# Tuning a minibinder against a RiboL-PSP-HEPN domain protein

The target is a RiboL-PSP-HEPN domain-containing protein from Alphaproteobacteria, possibly just one domain of it. The binder is a helical miniprotein of 66 residues.

Target: MPISENAGASAVKSPFDDLQIDAALVCEFFGVFGRFEYAMKATIYCTGDRYGNALPHWHELKDRLGQPILDVETDRVAKAIAYLLEEPPKVQMFVHGRAEFMERDLDGENSGVKAIEAAKRVRNNLFHGGKHTPHSPPERDTRLIQASLAIIEACLSVDEALKTEFEQQLI

Starting binder: SFQKLKSVDELIKYVKKNFPSEFFDKFLQAAASYYRKNRKNGELSEEGIKEYLKAAKELIQKYISQ

Predicted structure:
Amino acid sequence: MPISENAGASAVKSPFDDLQIDAALVCEFFGVFGRFEYAMKATIYCTGDRYGNALPHWHELKDRLGQPILDVETDRVAKAIAYLLEEPPKVQMFVHGRAEFMERDLDGENSGVKAIEAAKRVRNNLFHGGKHTPHSPPERDTRLIQASLAIIEACLSVDEALKTEFEQQLI
Amino acid sequence: SFQKLKSVDELIKYVKKNFPSEFFDKFLQAAASYYRKNRKNGELSEEGIKEYLKAAKELIQKYISQ
């Protein structure tokens, strides 16, 4: 079904025209991660850079929540942790003057710390790493996104202050 | 019994429900390490899947026997 008879007149091709993963899932991922990072900055999981900008403090999140998310009873969370350890996301590295995705082991003292690190990598890769590259199968990207969302859910389930800020209504 | 389970996913659920968090953590890490060391082109062969399942069951049995 054609999108528009005038699509060929566009000056810039939409990145969504070639997207091979479900756009609704991608939108959910951005919305959830954006809200989650807001919630981090609204709680103890906030740090500052040298210019005073507020930043989500992922190191503190991993330190405090890595072990507790292993205790979450949900099968979805357990499977997400297992998948992220089994098939860790690549890291975009600067090699020979360009960005390249490379395999890197996950750092961390336990599987929960490693899973949170992996979720952050998925977010970085989607925001900054060009998920439209031809070398990543769409089924793999879908599984990475779904696993990362499960990790965010687990973090929210074990930290009431974080959950409150994530879910806070505007009045 | 875990010996009759037919996938590592089922074993993960079994270990989560029946064992301390410390063993669950070690089980996940050991299983993932085995998978990463033995996959070729991003996946295991049919025989590799059977060996992966067997290795995972052996980890559980070793823990029980201690």

The target's site combines helical residues (Q67, L70, D71, D75, A78, K79, I81, A82, L85, E86, S111, K114) with loop residues (V72, E73, E87, P88, E103, N110).

All structures and binding effects here are model predictions, not experimental findings. Each step mutates the template, meaning the best design so far, and is compared with it. Mutations are always in the binder.

## 1. I12T/K16S

Quick pass on I12T/K16S: it seems to hurt predicted binding badly. In helix 1, I12 grazes the target's A78 and A82, while K16 hydrogen-bonds to the backbone of L70 and V72. Threonine is more polar than isoleucine, and serine lacks lysine's reach. The variant has no reliable placement, so I can't say which matters.

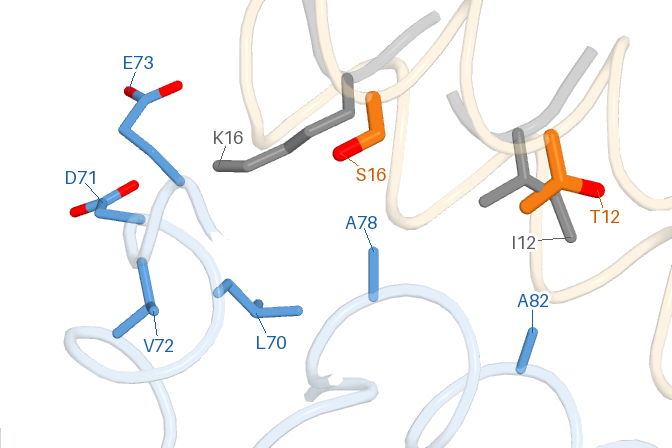
I12T/K16S overlaid on the template's pose near target L70, V72, A78 and A82, with old side chains gray, new ones orange and target residues blue. Dashes in these pictures mark polar contacts in a single prediction; some don't hold up in repeat predictions, and the text doesn't count them.

## 2. D9E/K16S/Y34F

D9E/K16S/Y34F likely disfavors complex formation, and strongly. Neither D9 in helix 1 nor Y34 in helix 2 touches the target consistently, so only K16S removes a direct interaction. That makes it a suspect on this template, but it isn't isolated, and the new binding mode is unresolved.

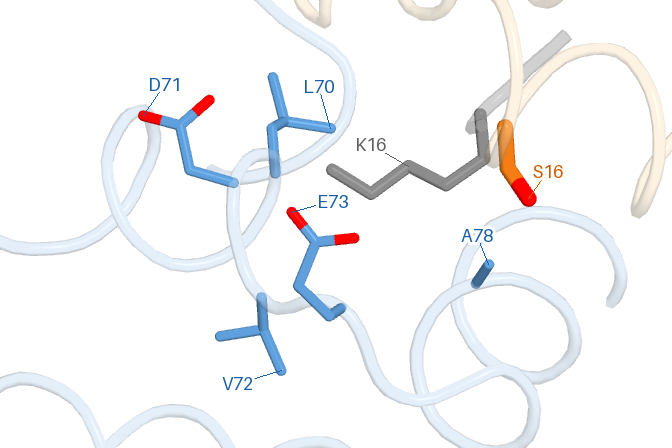
K16S overlaid on the template's pose beside target L70, D71 and V72.

## 3. K16S/L28A/Y34F

K16S/L28A/Y34F renders the binder much less potent in the prediction. L28, in helix 2, normally rests against the target's I81 and A82. Here the binder sits differently: A28 only brushes target C27 and G31, S16 meets target S14 and F16, and F34 makes no lasting contact. Shrinking the leucine may remove a hydrophobic anchor for the original site.

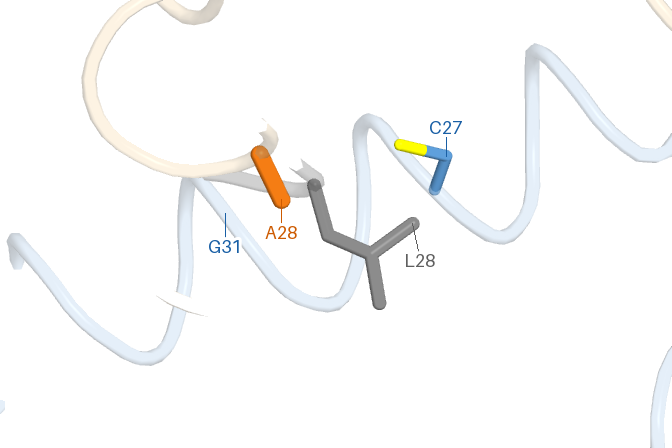
L28A near target C27 and G31, with the old binder overlaid on the new pose.

## 4. K16R/F24H/L28K

The K16R/F24H/L28K change sharply hurts predicted binding, leaving no dependable pose. Arginine could in principle keep K16's hydrogen bonds. However, F24 in helix 2 lies against the target's L70, and L28 against I81 and A82. Putting polar or charged groups on that greasy surface probably costs more in lost hydration than it returns.

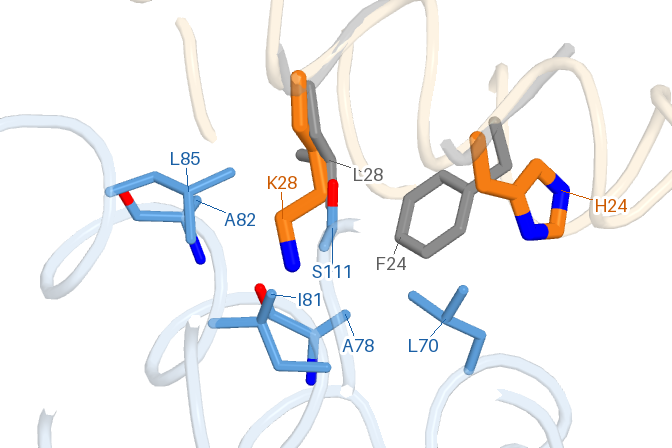
F24H/L28K overlaid on the template's pose near target L70, I81 and A82.

## 5. L28M/Y35F/R39Q

Following L28M/Y35F/R39Q, the target is expected to be bound far worse than by the template. Y35, late in helix 2, leans on the target's E86 and E87 and hydrogen-bonds to E87, while R39 in the next loop pairs with E103. The mutations remove both the hydroxyl and the charge, and make the side chain at 28 more flexible. Any of these could explain why no clear pose emerges.

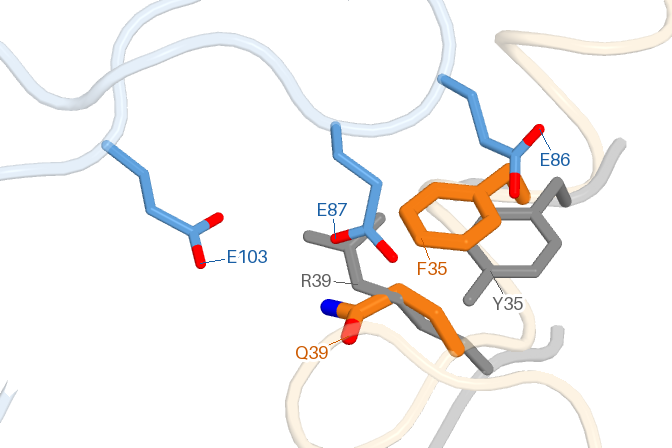
Y35F/R39Q overlaid on the template's pose near target E86, E87 and E103.

## 6. Q29F/R36N

What Q29F/R36N does, basically, is greatly reduce predicted binding. Both positions are in helix 2. Q29 hydrogen-bonds to the target's K114, and R36 bonds to the L85 backbone while lying along E86 and P88. Phenylalanine has no polar group to offer, and asparagine is probably too short to replace arginine. The model cannot settle on a complex.

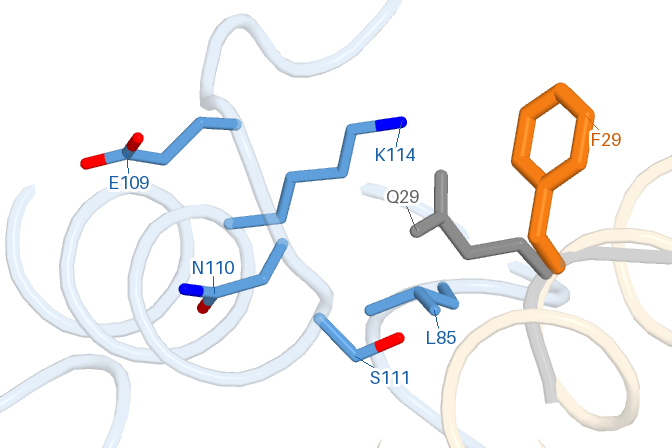
Q29F overlaid on the template's pose near target S111 and K114.

## 7. Q29W/R36K

Quick pass on Q29W/R36K: predicted binding seems to suffer heavily. Lysine keeps the charge at 36 but loses the flat guanidinium group, and tryptophan swaps the amide facing target K114 for a bulky ring. With the pose uncertain, all I can say is that keeping that charge doesn't rescue this pair.

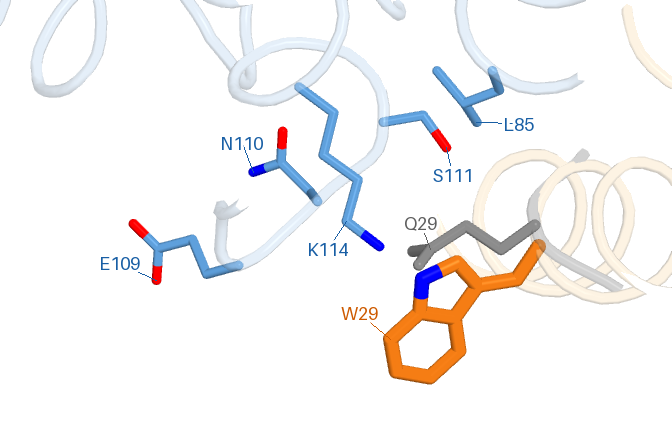
Q29W overlaid on the template's pose near target L85, S111 and K114.

## 8. K13V/Q29E

K13V/Q29E likely favors complex formation. At 29, a hydrogen bond to the target's K114 becomes a salt bridge, with side-chain packing and a hydrogen bond to S111. In helix 1, V13 gives up K13's salt bridge to target D75 but touches both D75 and K79.

Binder I12 now nestles against A78 and A82, and K16 against A78, although D25 loses its backbone hydrogen bond to S111. Charge pairing and a snugger helix 1 could both contribute. This becomes the template.

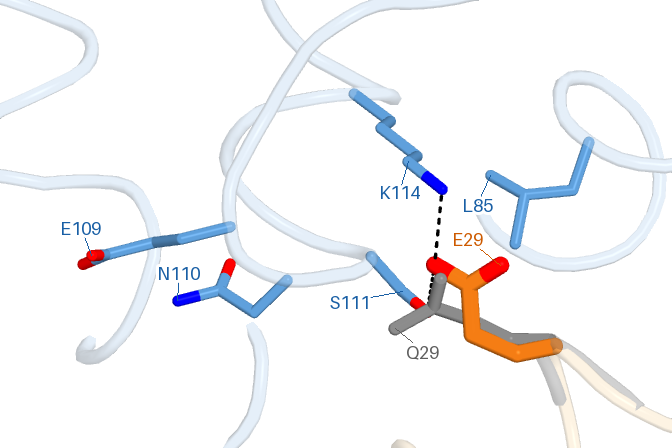
Q29E with target N110, S111 and K114.

## 9. E29F/A32L

E29F/A32L likely leaves the binder far less potent at binding the target. Phenylalanine cannot keep the salt bridge to K114. A32, in helix 2, sits against the target's L85 and E86, where leucine may not fit. Crowding is only a guess, since the variant's position is unresolved.

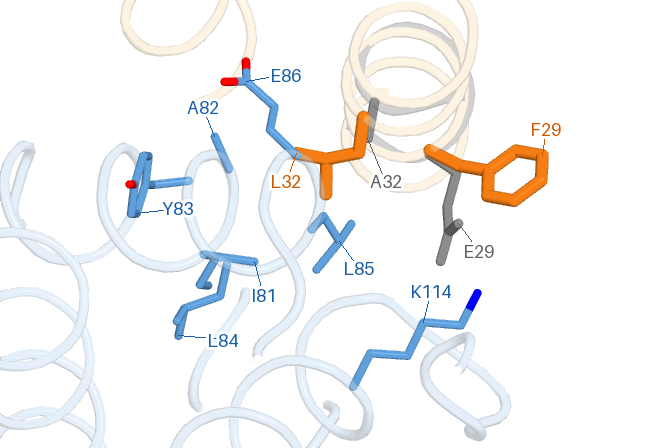
E29F/A32L overlaid on the template's pose near target L85, E86 and K114.

## 10. F24Y/E29N

The F24Y/E29N change is predicted to hurt binding substantially. Y24 keeps the contact with target L70 but loses the one F24 has with A78. N29 hydrogen-bonds to S111 and K114 but cannot form a salt bridge. Binder K16 also loses A78, L28 loses I81, and R39 loses a bond to the E86 backbone. These conservative-looking swaps apparently loosen the whole face.

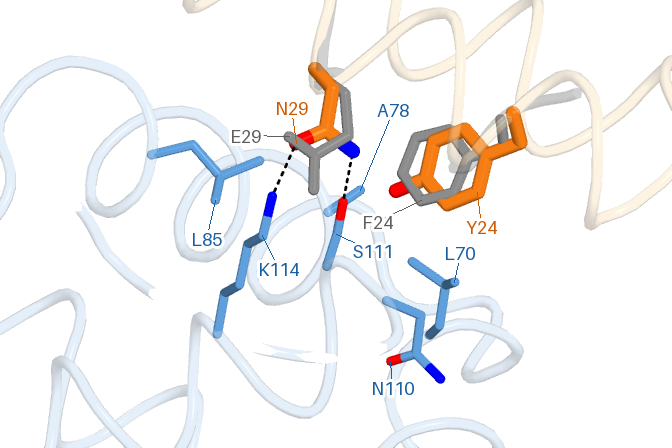
F24Y/E29N with target L70, A78, S111 and K114.

## 11. I12V/L28Y

Following I12V/L28Y, the target should be bound far worse than by the template, with no credible pose modelled. I12 covers the target's A78 and A82, and L28 covers I81 and A82. Valine trims just one carbon, whereas tyrosine adds a rigid ring and a hydroxyl, so I suspect L28Y more.

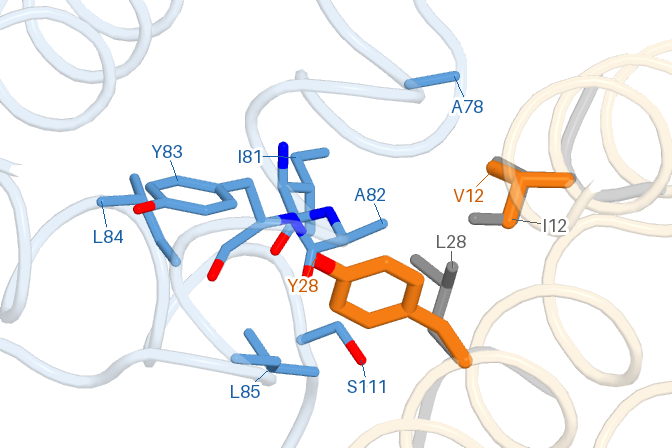
I12V/L28Y overlaid on the template's pose near target A78, I81 and A82.

## 12. L28I/A32L/R36M

What L28I/A32L/R36M does, basically, is cut predicted binding severely. Isoleucine moves the branch point facing target I81 and A82, leucine adds bulk against L85 and E86, and methionine drops R36's hydrogen bond to the L85 backbone. No convincing complex results, so hydrophobicity alone seems insufficient along helix 2.

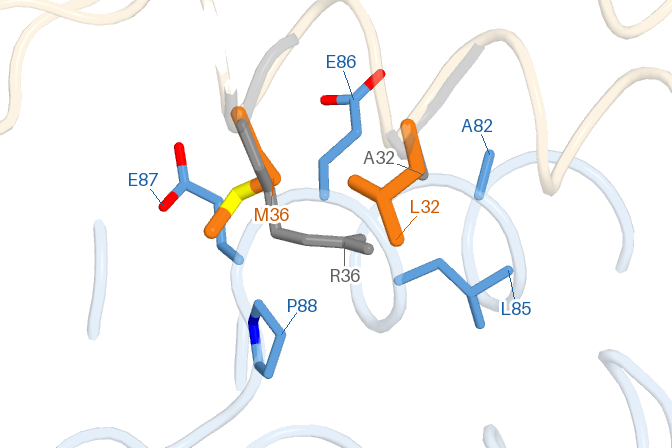
A32L/R36M overlaid on the template's pose near target L85, E86 and P88.

## 13. K17R/R36W

Quick pass on K17R/R36W: it seems to hurt modelled binding a great deal. K17 in helix 1 forms a salt bridge with the target's D75, which arginine could preserve. Tryptophan instead replaces a flexible cation with a bulky neutral ring beside E86 and P88. That looks like the larger disturbance, though there is no trustworthy pose to check.

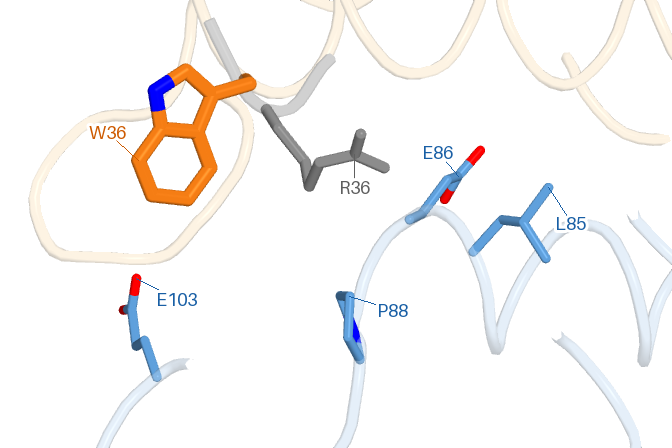
R36W overlaid on the template's pose near target L85, E86 and P88.

## 14. D9H/R39Q

D9H/R39Q likely disfavors complex formation by a wide margin. D9 only skims the target's K79, while R39 in this template bonds to the E86 backbone and forms a salt bridge with E87. Losing the charge beside these glutamates is a plausible cause, but the placement is uncertain and histidine could contribute.

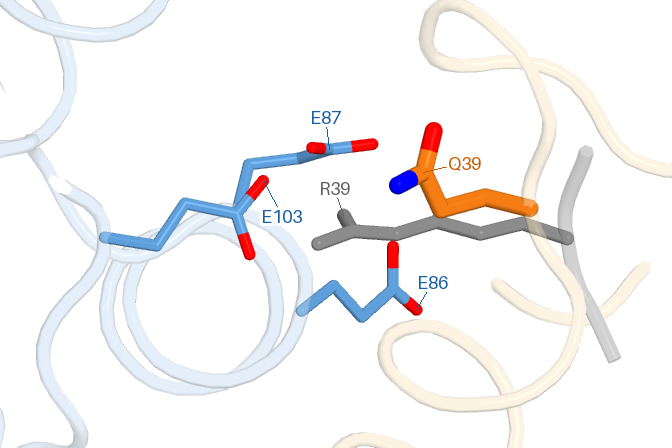
R39Q overlaid on the template's pose near target E86, E87 and E103.

## 15. K16S/D25S/A31T

K16S/D25S/A31T renders the binder more potent in the prediction. In helix 2, S25 loses D25's contact with target N110, keeps L70 and the S111 hydrogen bonds, and adds a bond to S111 from its own backbone. S16 gives up lysine's bonds to the L70 and D71 backbone and only grazes V72, E73 and A78. T31, also in helix 2, stays off the interface.

Binder S21 gains contact with L70 and L28 with S111, while E29 no longer lies against K114 but keeps its salt bridge. The smaller serine at 25 may let the helix sit closer, though no mutation is isolated. K16S is evidently tolerated here, so steps 1 to 3 don't show that lysine is essential. This is the new template.

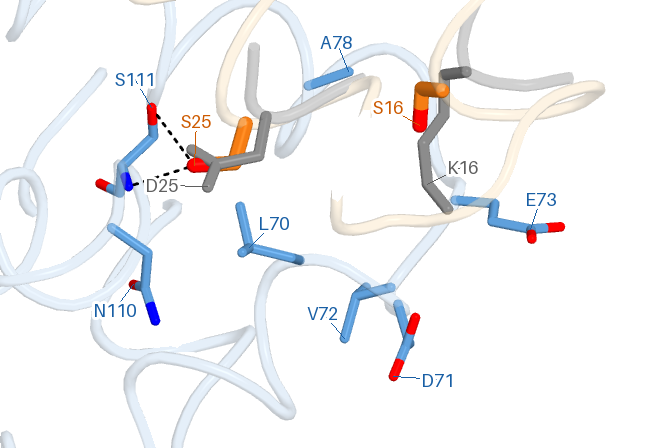
K16S/D25S with target L70, D71, V72, N110 and S111.

## 16. I12V/S21R

The I12V/S21R change is predicted to be about neutral for binding. V12 still covers the target's A78 and A82. Early in helix 2, R21 trades serine's hydrogen bonds to Q67 and D71 for a D71 salt bridge and packing along Q67, L70 and D71. It looks like an even exchange, and the template stays.

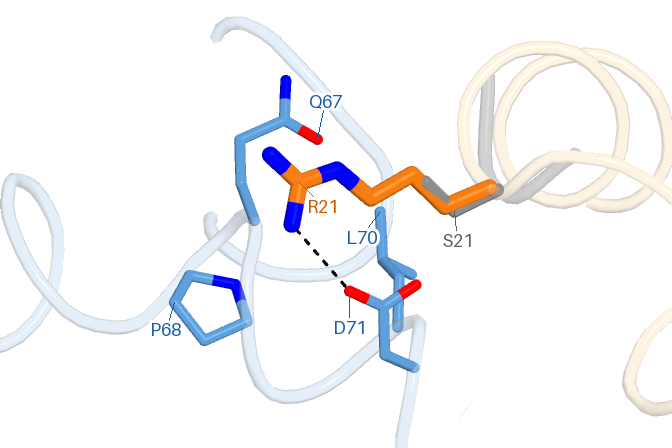
S21R with target Q67, L70 and D71.

## 17. V13Y/F24K

Following V13Y/F24K, the target is expected to be bound much worse than by the template. Y13 keeps the contact with target D75 but loses K79. K24 hydrogen-bonds to the L70 and V72 backbone instead of covering L70 and A78. Binder K17 also loses its D75 salt bridge, S25 its backbone bond to S111, and L28 its S111 contact. The new polar bonds apparently don't make up for the lost fit.

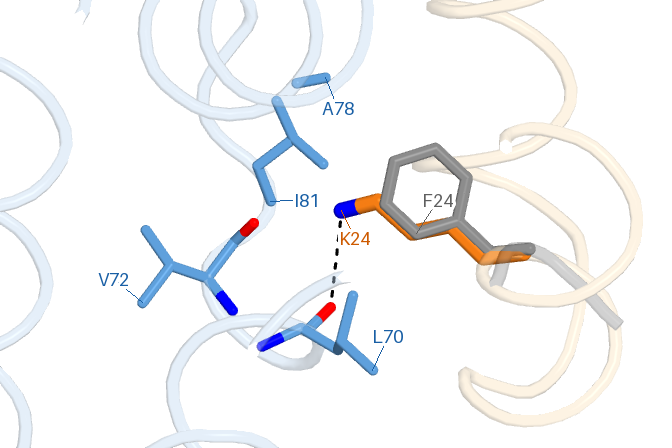
F24K with target L70, V72 and A78.

## 18. S21D/E29Q/Y35F

What S21D/E29Q/Y35F does, basically, is reduce predicted binding drastically. Aspartate puts a negative charge where serine bonds to the target's Q67 and acidic D71. Glutamine removes the charge paired with K114, and phenylalanine removes the hydroxyl bonded to E87. These losses may add up, but no firm pose is available to show it.

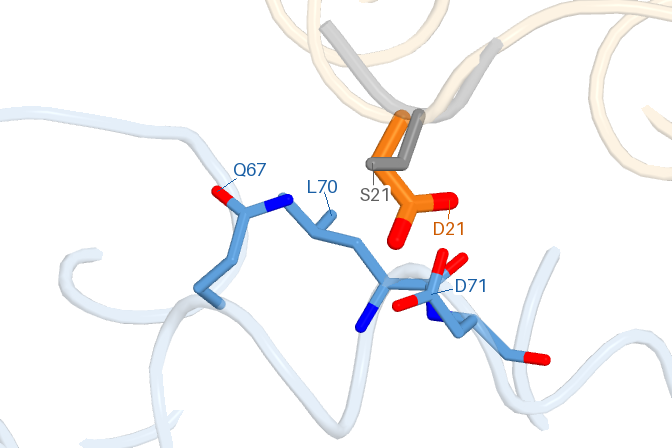
S21D overlaid on the template's pose near target Q67, L70 and D71.

## 19. I12V/A32V/R39Q

Quick pass on I12V/A32V/R39Q: it seems to hurt predicted binding severely, and the placement becomes unreliable. I12V is tolerated in step 16, which points toward the other two. V32 adds a branched side chain against the target's L85 and E86, and Q39 cannot keep the salt bridge to E87.

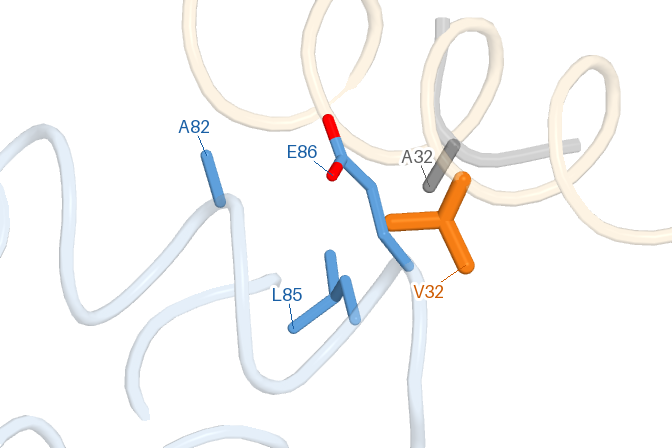
A32V overlaid on the template's pose near target A82, L85 and E86.

## What this target wants

The best design comes from step 15 and carries K13V/K16S/D25S/Q29E/A31T. Its predicted binding is far better than the starting binder's, and its interface is modelled with confidence.

Final binder: SFQKLKSVDELIVYVSKNFPSEFFSKFLEATASYYRKNRKNGELSEEGIKEYLKAAKELIQKYISQ

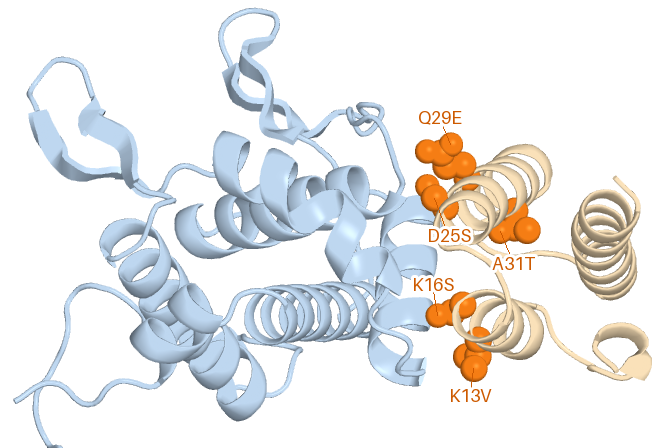
The final complex, with the target pale blue, the binder pale orange and side chains that differ from the start as orange spheres.

The predictions favor a closely fitted hydrophobic center: binder F24 against target L70 and A78, L28 against I81 and A82, and a small A32 against L85 and E86. Isoleucine or valine at 12 covers A78 and A82, with V13 against D75 and K79.

Around that center, they favor complementary charges: binder K17 with target D75, E29 with K114, and R39 with E87, plus R36 lying along E86 and P88. Hydroxyls supply hydrogen bonds, from binder S25 to target S111, Y35 to E87, Y52 in helix 3 to E86, and S21 to Q67 and D71. Arginine also appears acceptable at 21.

Since every step combines mutations, the warnings are inferences. The predictions argue against polar groups at 24, reshaping L28, extra bulk at 32, an acid at 21, removing the hydroxyl at 35, replacing R36, and losing the charge at 29 or 39.